# Tuning a minibinder against 2'-5' RNA ligase

The target is a 2'-5' RNA ligase, or possibly one domain of it. Its binding site combines an exposed strand with a neighboring helix, mixing hydrophobic and charged side chains.

Target sequence: MELVCSPGLEVAVRAVWGRLAAAGLPSLARNIHPTNRPHLTLAAVDEFPPGVEHRLTDLFETALPVPVTLDRVVVLDGSAPLVWLVRPTPALTALHAAVWDVLAEADGHRPWHAPDAWVPHLSLALRFRNADLRVARAVAGGQRPTGDFDAARSYDGTDRTVTPLTRRG

Starting 63-residue binder: MSDLEEFDNKITPEKAKEILKKLKEKGFNIIVYLDEDELTLALLKKGKITKAKSVKELEALIK

The binder's first strand lies along the target's, with backbone hydrogen bonds from binder Ile30 and Val32 to target Asp77 and Val75. Each mutant is built on, and compared with, the best design so far, called the template. All structures and binding effects here are computed predictions, not measurements.

## I30G and L34Y

What do I30G and L34Y do to binding?

Result: They are predicted to impair it severely. In the template, Ile30 rests on target Asp77, and Leu34 on target Leu133, Arg134 and Arg137. The mutant has no reliable docking position. Glycine may loosen the strand, or tyrosine may crowd the target helix.

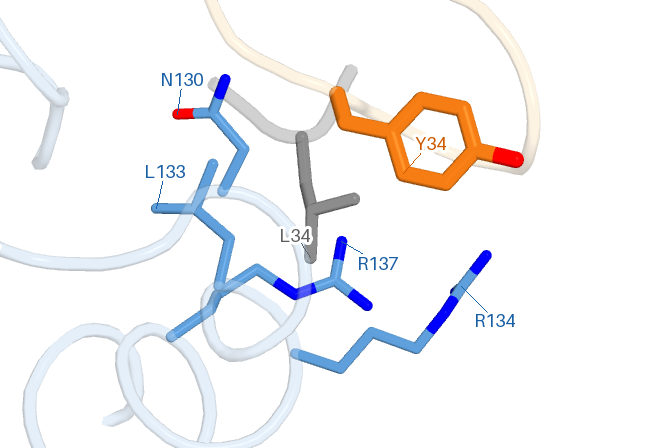
L34Y on the template's pose, with the old side chain gray, the new one orange, and target Leu133, Arg134 and Arg137 blue. Throughout, dashed lines are the polar contacts of just the one model drawn; only those that persist from model to model count as bonds in the text.

## E36T and I49M

Do E36T and I49M do anything to binding at all?

Result: Yes, they greatly weaken predicted binding. The binder's loop residue Glu36 only grazes target Arg137, and its third-strand Ile49 brushes target Arg72 and Leu85. Such light contacts don't explain why the mutant cannot be placed reliably.

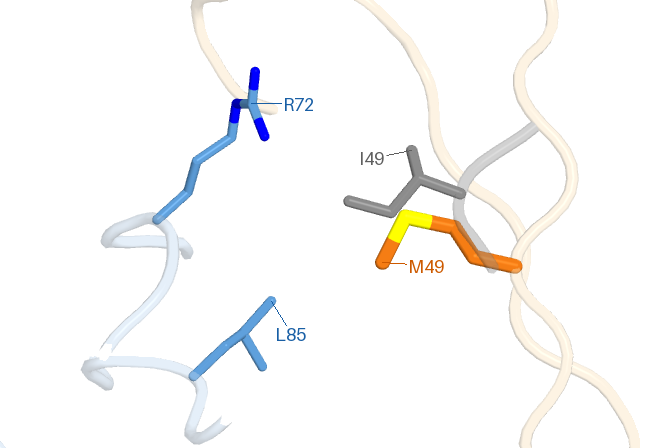
I49M beside target Arg72 and Leu85.

## E6N and L34Y

If the binder carried E6N and L34Y, would binding get stronger?

Result: No, it is expected to weaken sharply. Glu6, in the binder's first helix, normally hydrogen-bonds to target Asn130. Shorter asparagine might not reach, but the mutant's placement is uncertain, and tyrosine could equally be responsible.

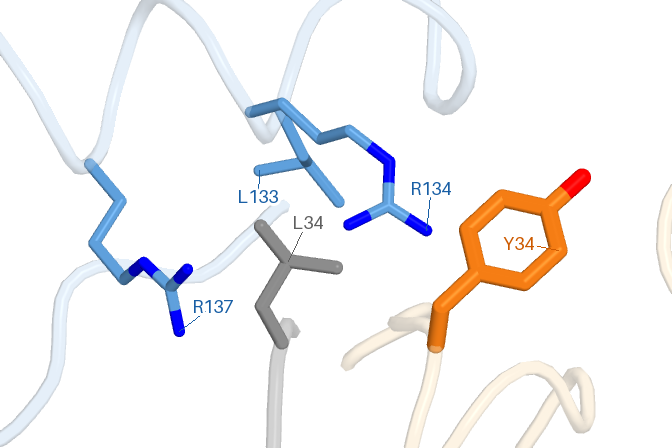
L34Y on the template's pose, with target Leu133, Arg134 and Arg137.

## I31Q

For the I31Q mutant, which way does binding move?

Result: Steeply downward, in the prediction. Binder Ile31 sits against target Val74, and no convincing complex emerges without it. Polar glutamine probably makes a poor partner for this hydrophobic spot.

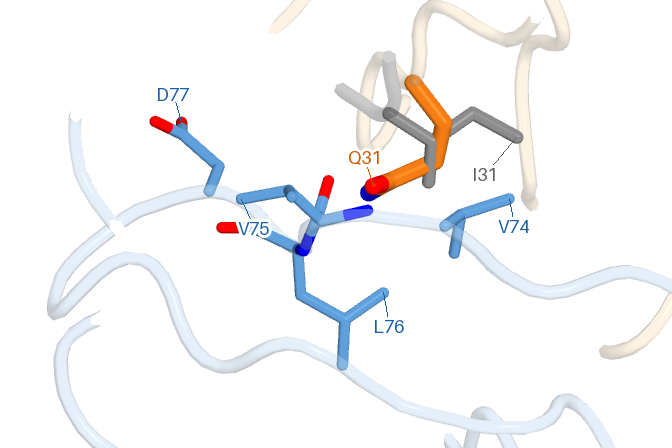
I31Q beside target Val74, Val75, Leu76 and Asp77.

## K24R and L34Y

What effect do K24R and L34Y have on binding?

Result: They badly impair modelled binding. Lys24, in the binder's second helix, forms a salt bridge with target Asp77. Arginine keeps the charge, yet the mutant finds no settled position. Suspicion falls on the recurring tyrosine, though it is not isolated.

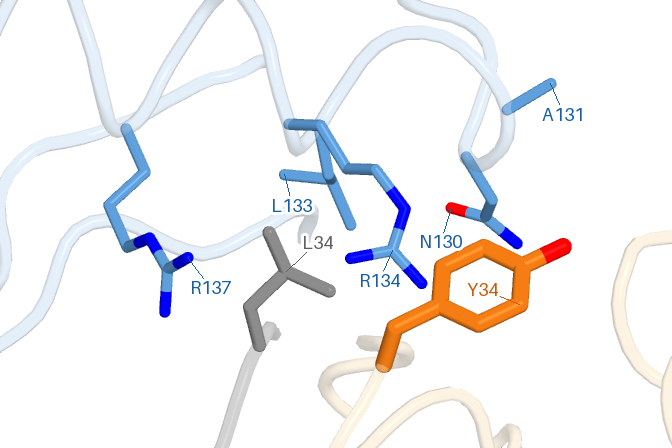
L34Y overlaid on the template's pose near target Asn130, Leu133, Arg134 and Arg137.

## Y33F

Does Y33F change binding at all?

Result: Yes, computed binding is far weaker. Binder Tyr33 lies against target Arg72 and Val74, and removing just its hydroxyl leaves no trustworthy complex. The hydroxyl appears to matter, although these packing contacts don't reveal why.

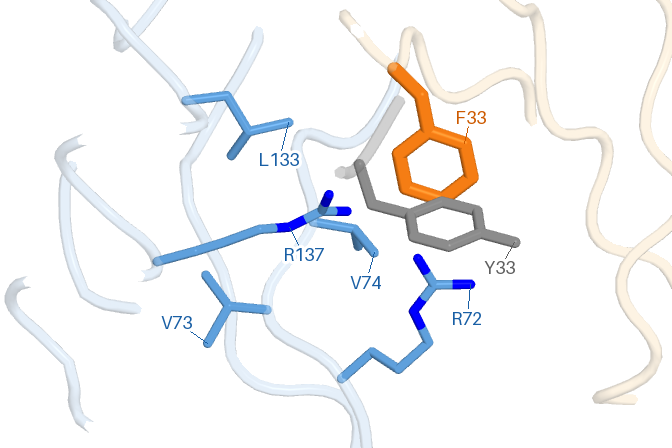
Y33F with target Arg72, Val73 and Val74.

## N29F and L34Y

Would N29F with L34Y make binding stronger?

Result: No, it is predicted to be much weaker. Asn29 touches target Val119, so both edits put aromatic rings at contact points on the binder's first strand. With no dependable placement for the mutant, crowding at either is only a guess.

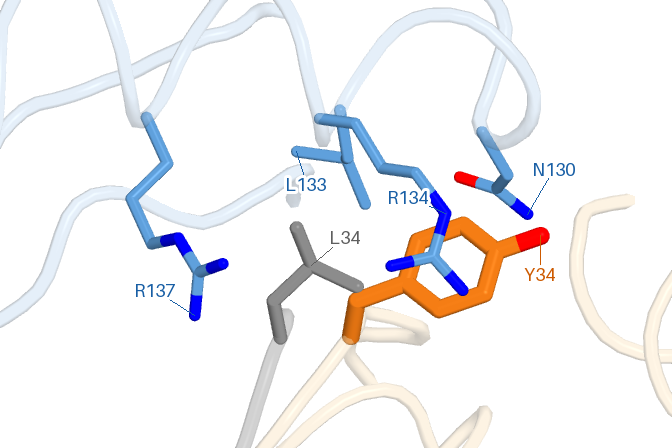
L34Y on the template's pose, facing target Asn130, Leu133, Arg134 and Arg137.

## I30A and L39F

In which direction do I30A and L39F shift binding?

Result: Downward, with a large predicted loss. Alanine trims the side chain that meets target Asp77, while phenylalanine enlarges the second-strand residue touching target Leu133. Either could spoil the fit, and the mutant's binding mode is unresolved.

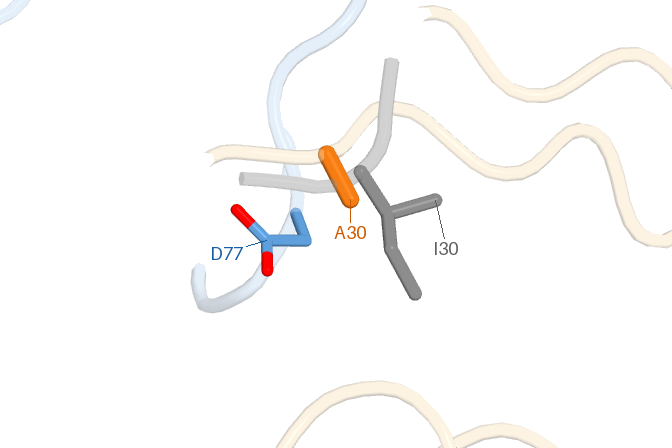
I30A on the template's pose, next to target Asp77.

## I31M and K46Y

What do I31M and K46Y do to binding?

Result: They impair it in the model. Met31 keeps the contact with target Val74 and reaches Leu76 and Leu85, while binder Leu44 loses Leu85. In a binder loop, Tyr46 still touches target Asp116 but cannot make lysine's salt bridge. Binder Asn29 gains a hydrogen bond to the backbone of target Ala117, yet the added contacts evidently don't compensate.

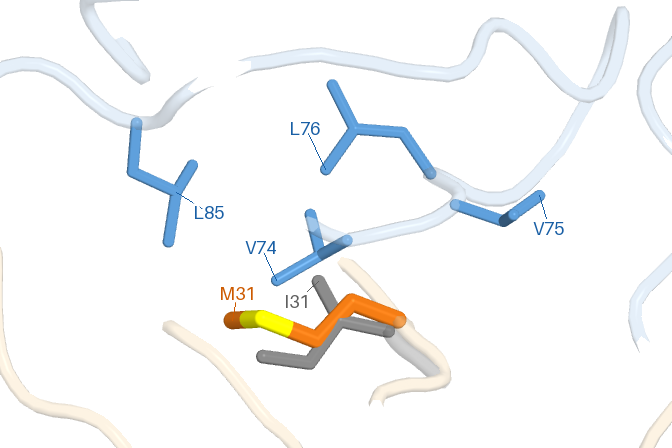
I31M among target Val74, Leu76 and Leu85.

## L34V

Does L34V do anything to binding?

Result: Yes, it strengthens predicted binding, and this mutant becomes the template. Valine meets the same target residues as leucine, Leu133, Arg134 and Arg137, while binder Asn29 slips off target Val119. The contacts alone don't explain the gain. Valine's branching near the backbone favors strands and may steady this one.

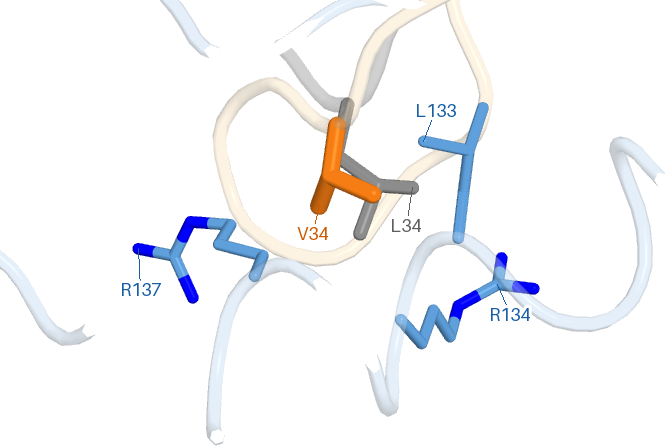
L34V against target Leu133, Arg134 and Arg137.

## E6D

If the binder carried E6D, would it bind more strongly?

Result: No, it is expected to bind more weakly. Glu6 hydrogen-bonds to target Asn130, whereas Asp6 makes no lasting target contact. One carbon shorter, it seems to fall short in this template.

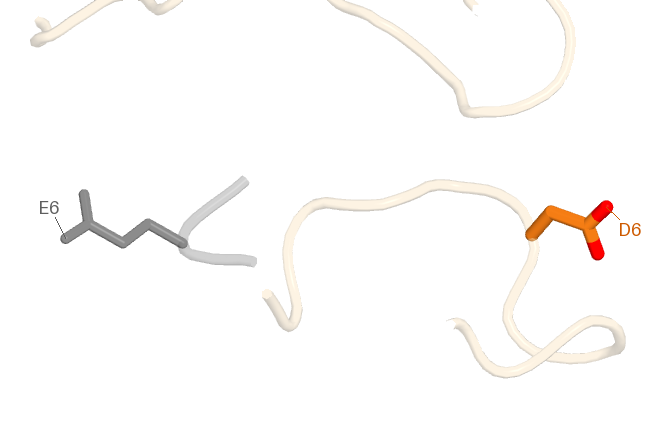
E6D, with the old binder laid onto the new pose.

## E38Q and I49V

Which way does binding go with E38Q and I49V?

Result: Downward, as computed binding deteriorates greatly. Binder Glu38 only skims target Arg134, while Ile49 now rests on target Arg72. The mutant cannot be docked with confidence. Losing a negative charge near arginine, or trimming the packing at 49, could contribute.

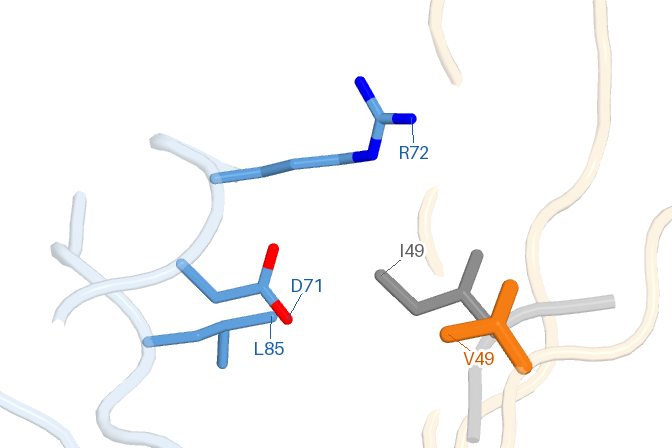
I49V on the template's pose, with target Asp71, Arg72 and Leu85.

## D3V and A60E

How do D3V and A60E affect binding?

Result: They enhance predicted binding, and both join the template. Binder position 3 trades a hydrogen bond to target Asn130 for packing against Asp77. Position 60, in the third helix, has no steady target contact before or after.

The gain comes despite losing a hydrogen bond from Ile30 to target Asp77 and the Lys46 salt bridge to target Asp116. Removing a negative charge near Asp77 may help, but the two edits cannot be separated.

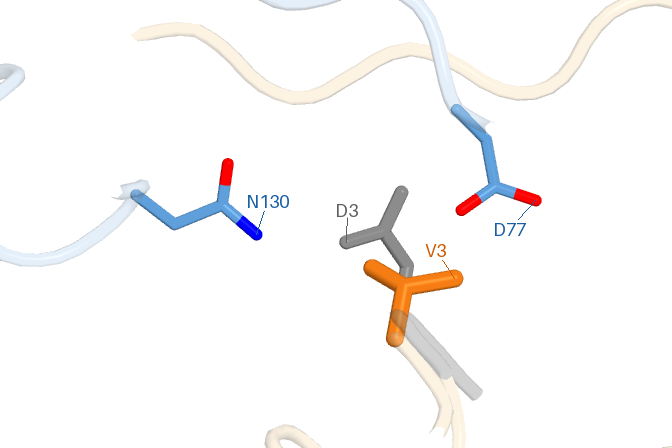
D3V with target Asp77 and Asn130.

## E6D on the Val3 template

Does E6D do anything to binding in this setting?

Result: Not really, it is predicted to be neutral, and the template stays. Asp6 now keeps the hydrogen bond to target Asn130 and nestles against it. The binder's Val3 backbone also bonds to Asn130, while its Leu20 and Asn29 meet target Asp77 and Leu76, respectively. The first helix may now sit where a shorter side chain suffices.

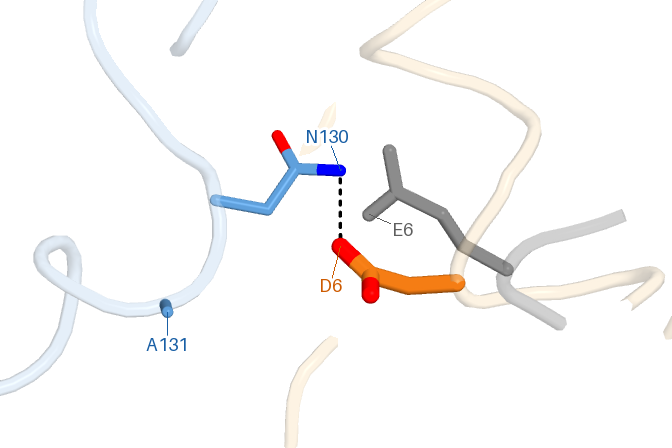
E6D near target Asn130 and Ala131.

## I49W

Would I49W make binding stronger?

Result: No, modelled binding becomes far weaker. Tryptophan keeps the contact with target Arg72 and adds Leu85, and binder Lys46 settles against target Asp116. However, Val3 leaves target Asp77, suggesting that the large ring shifts the binder.

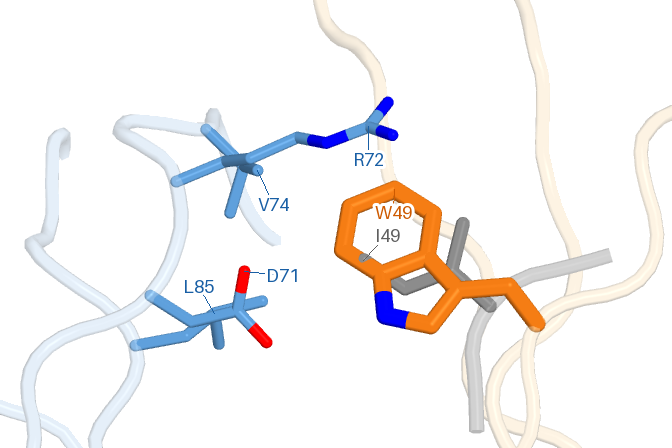
I49W beside target Arg72, Val74 and Leu85.

## V34I and K46Y

For V34I with K46Y, which way does binding move?

Result: Neither way, by the prediction, so neither edit is kept. Isoleucine branches like valine and touches the same target helix residues. Tyr46 leans on target Asp116, which lysine only brushes in this template. Both look tolerated, although opposing effects could cancel.

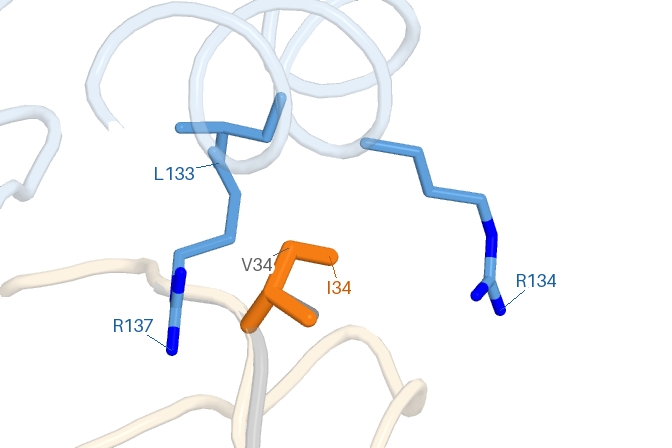
V34I against target Leu133, Arg134 and Arg137.

## V3F and V34Y

What do V3F and V34Y do to binding?

Result: They are predicted to impair it. Phe3 touches target Val75 as well as Asp77, Tyr34 keeps valine's partners, and Lys46 regains its salt bridge. But binder Val32 and Leu39 lose their packing on target Asn130 and Leu133, respectively, and Asp37 loses its backbone hydrogen bond to target Arg134. The added bulk may pry the binder off the target helix.

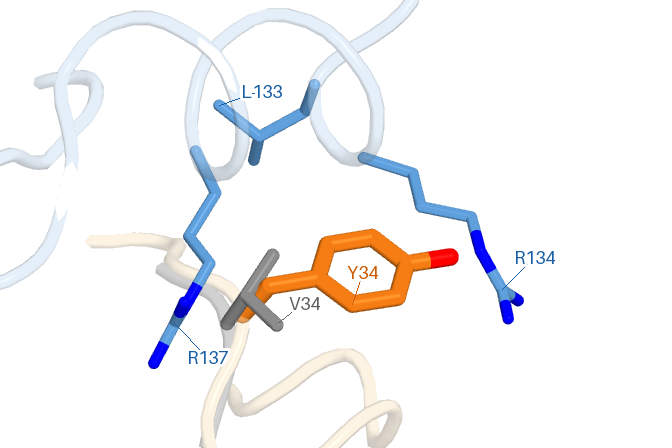
V34Y against target Leu133, Arg134 and Arg137.

## E6D and L20S

Do E6D and L20S together change binding?

Result: Yes, they strengthen computed binding, and both enter the template. Where Leu20 merely grazes target Asp77 from the second helix, Ser20 hydrogen-bonds to it. Asp6 forms a salt bridge with target Arg129, bonds to the backbone of Asn130 and packs against that residue. Binder Val3 and Leu39 also gain contacts with Asn130.

Since E6D alone is neutral on the same template, serine appears to make the difference, though it may need Asp6 alongside.

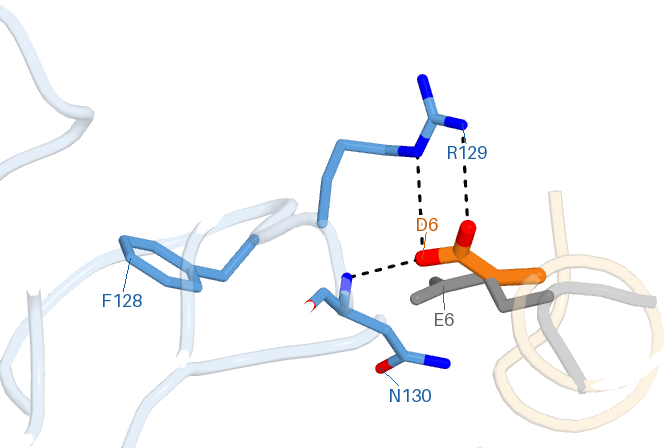
E6D with target Phe128, Arg129 and Asn130, the old binder laid onto the new pose.

## D37Q

If the binder carried D37Q, would binding get stronger?

Result: No, it is expected to stay about the same, and the template keeps Asp37. Glutamine gives up this loop residue's salt bridge, now with target Arg134, but retains the backbone hydrogen bond to it. Binder Val3 picks up target Val75. The charge at 37 seems dispensable.

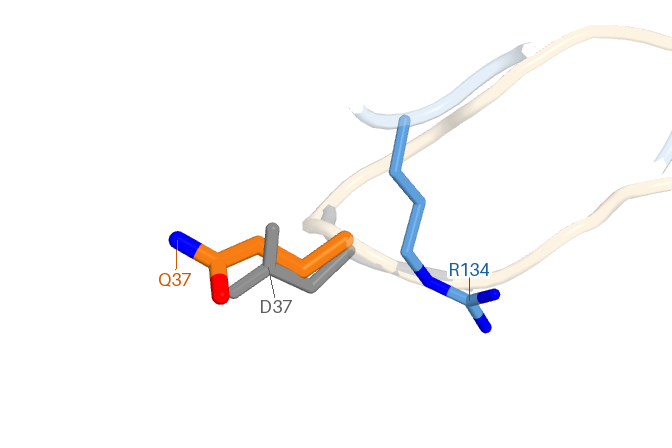
D37Q beside target Arg134.

## What this target wants from a binder

The best design carries D3V, E6D, L20S, L34V and A60E. It is predicted to bind far better than the start, with a confidently modelled interface.

Final sequence: MSVLEDFDNKITPEKAKEISKKLKEKGFNIIVYVDEDELTLALLKKGKITKAKSVKELEELIK

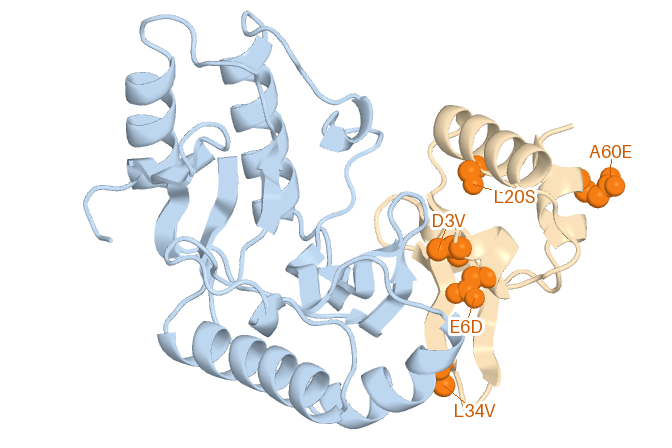
The final complex, with the target pale blue, the binder pale orange, and side chains that differ from the start as orange spheres.

The predictions favor a binder strand whose Ile30 and Val32 pair with the backbone of target Asp77 and Val75. Along it, they prefer hydrophobic Ile31 on target Val74, Tyr33 with its hydroxyl by Arg72, and a compact, branched residue at 34 against the target helix: valine, or perhaps isoleucine. Binder Leu39 and Leu44 add hydrophobic support.

Around that core, the favored combination puts Val3 against target Asp77, a small hydrogen-bond donor, Ser20, beside the same aspartate, and acidic Asp6 by target Arg129 and Asn130. Asp6 depends on context and is unfavorable in an earlier template.

The predictions argue against glutamine at 31, phenylalanine at 33 and tryptophan at 49. Every mutant that shrinks Ile30, otherwise replaces Ile49 or puts tyrosine at 34 also fares worse, though always alongside another edit. Larger side chains often add contacts here without improving predicted binding, so fit appears to count for more than bulk.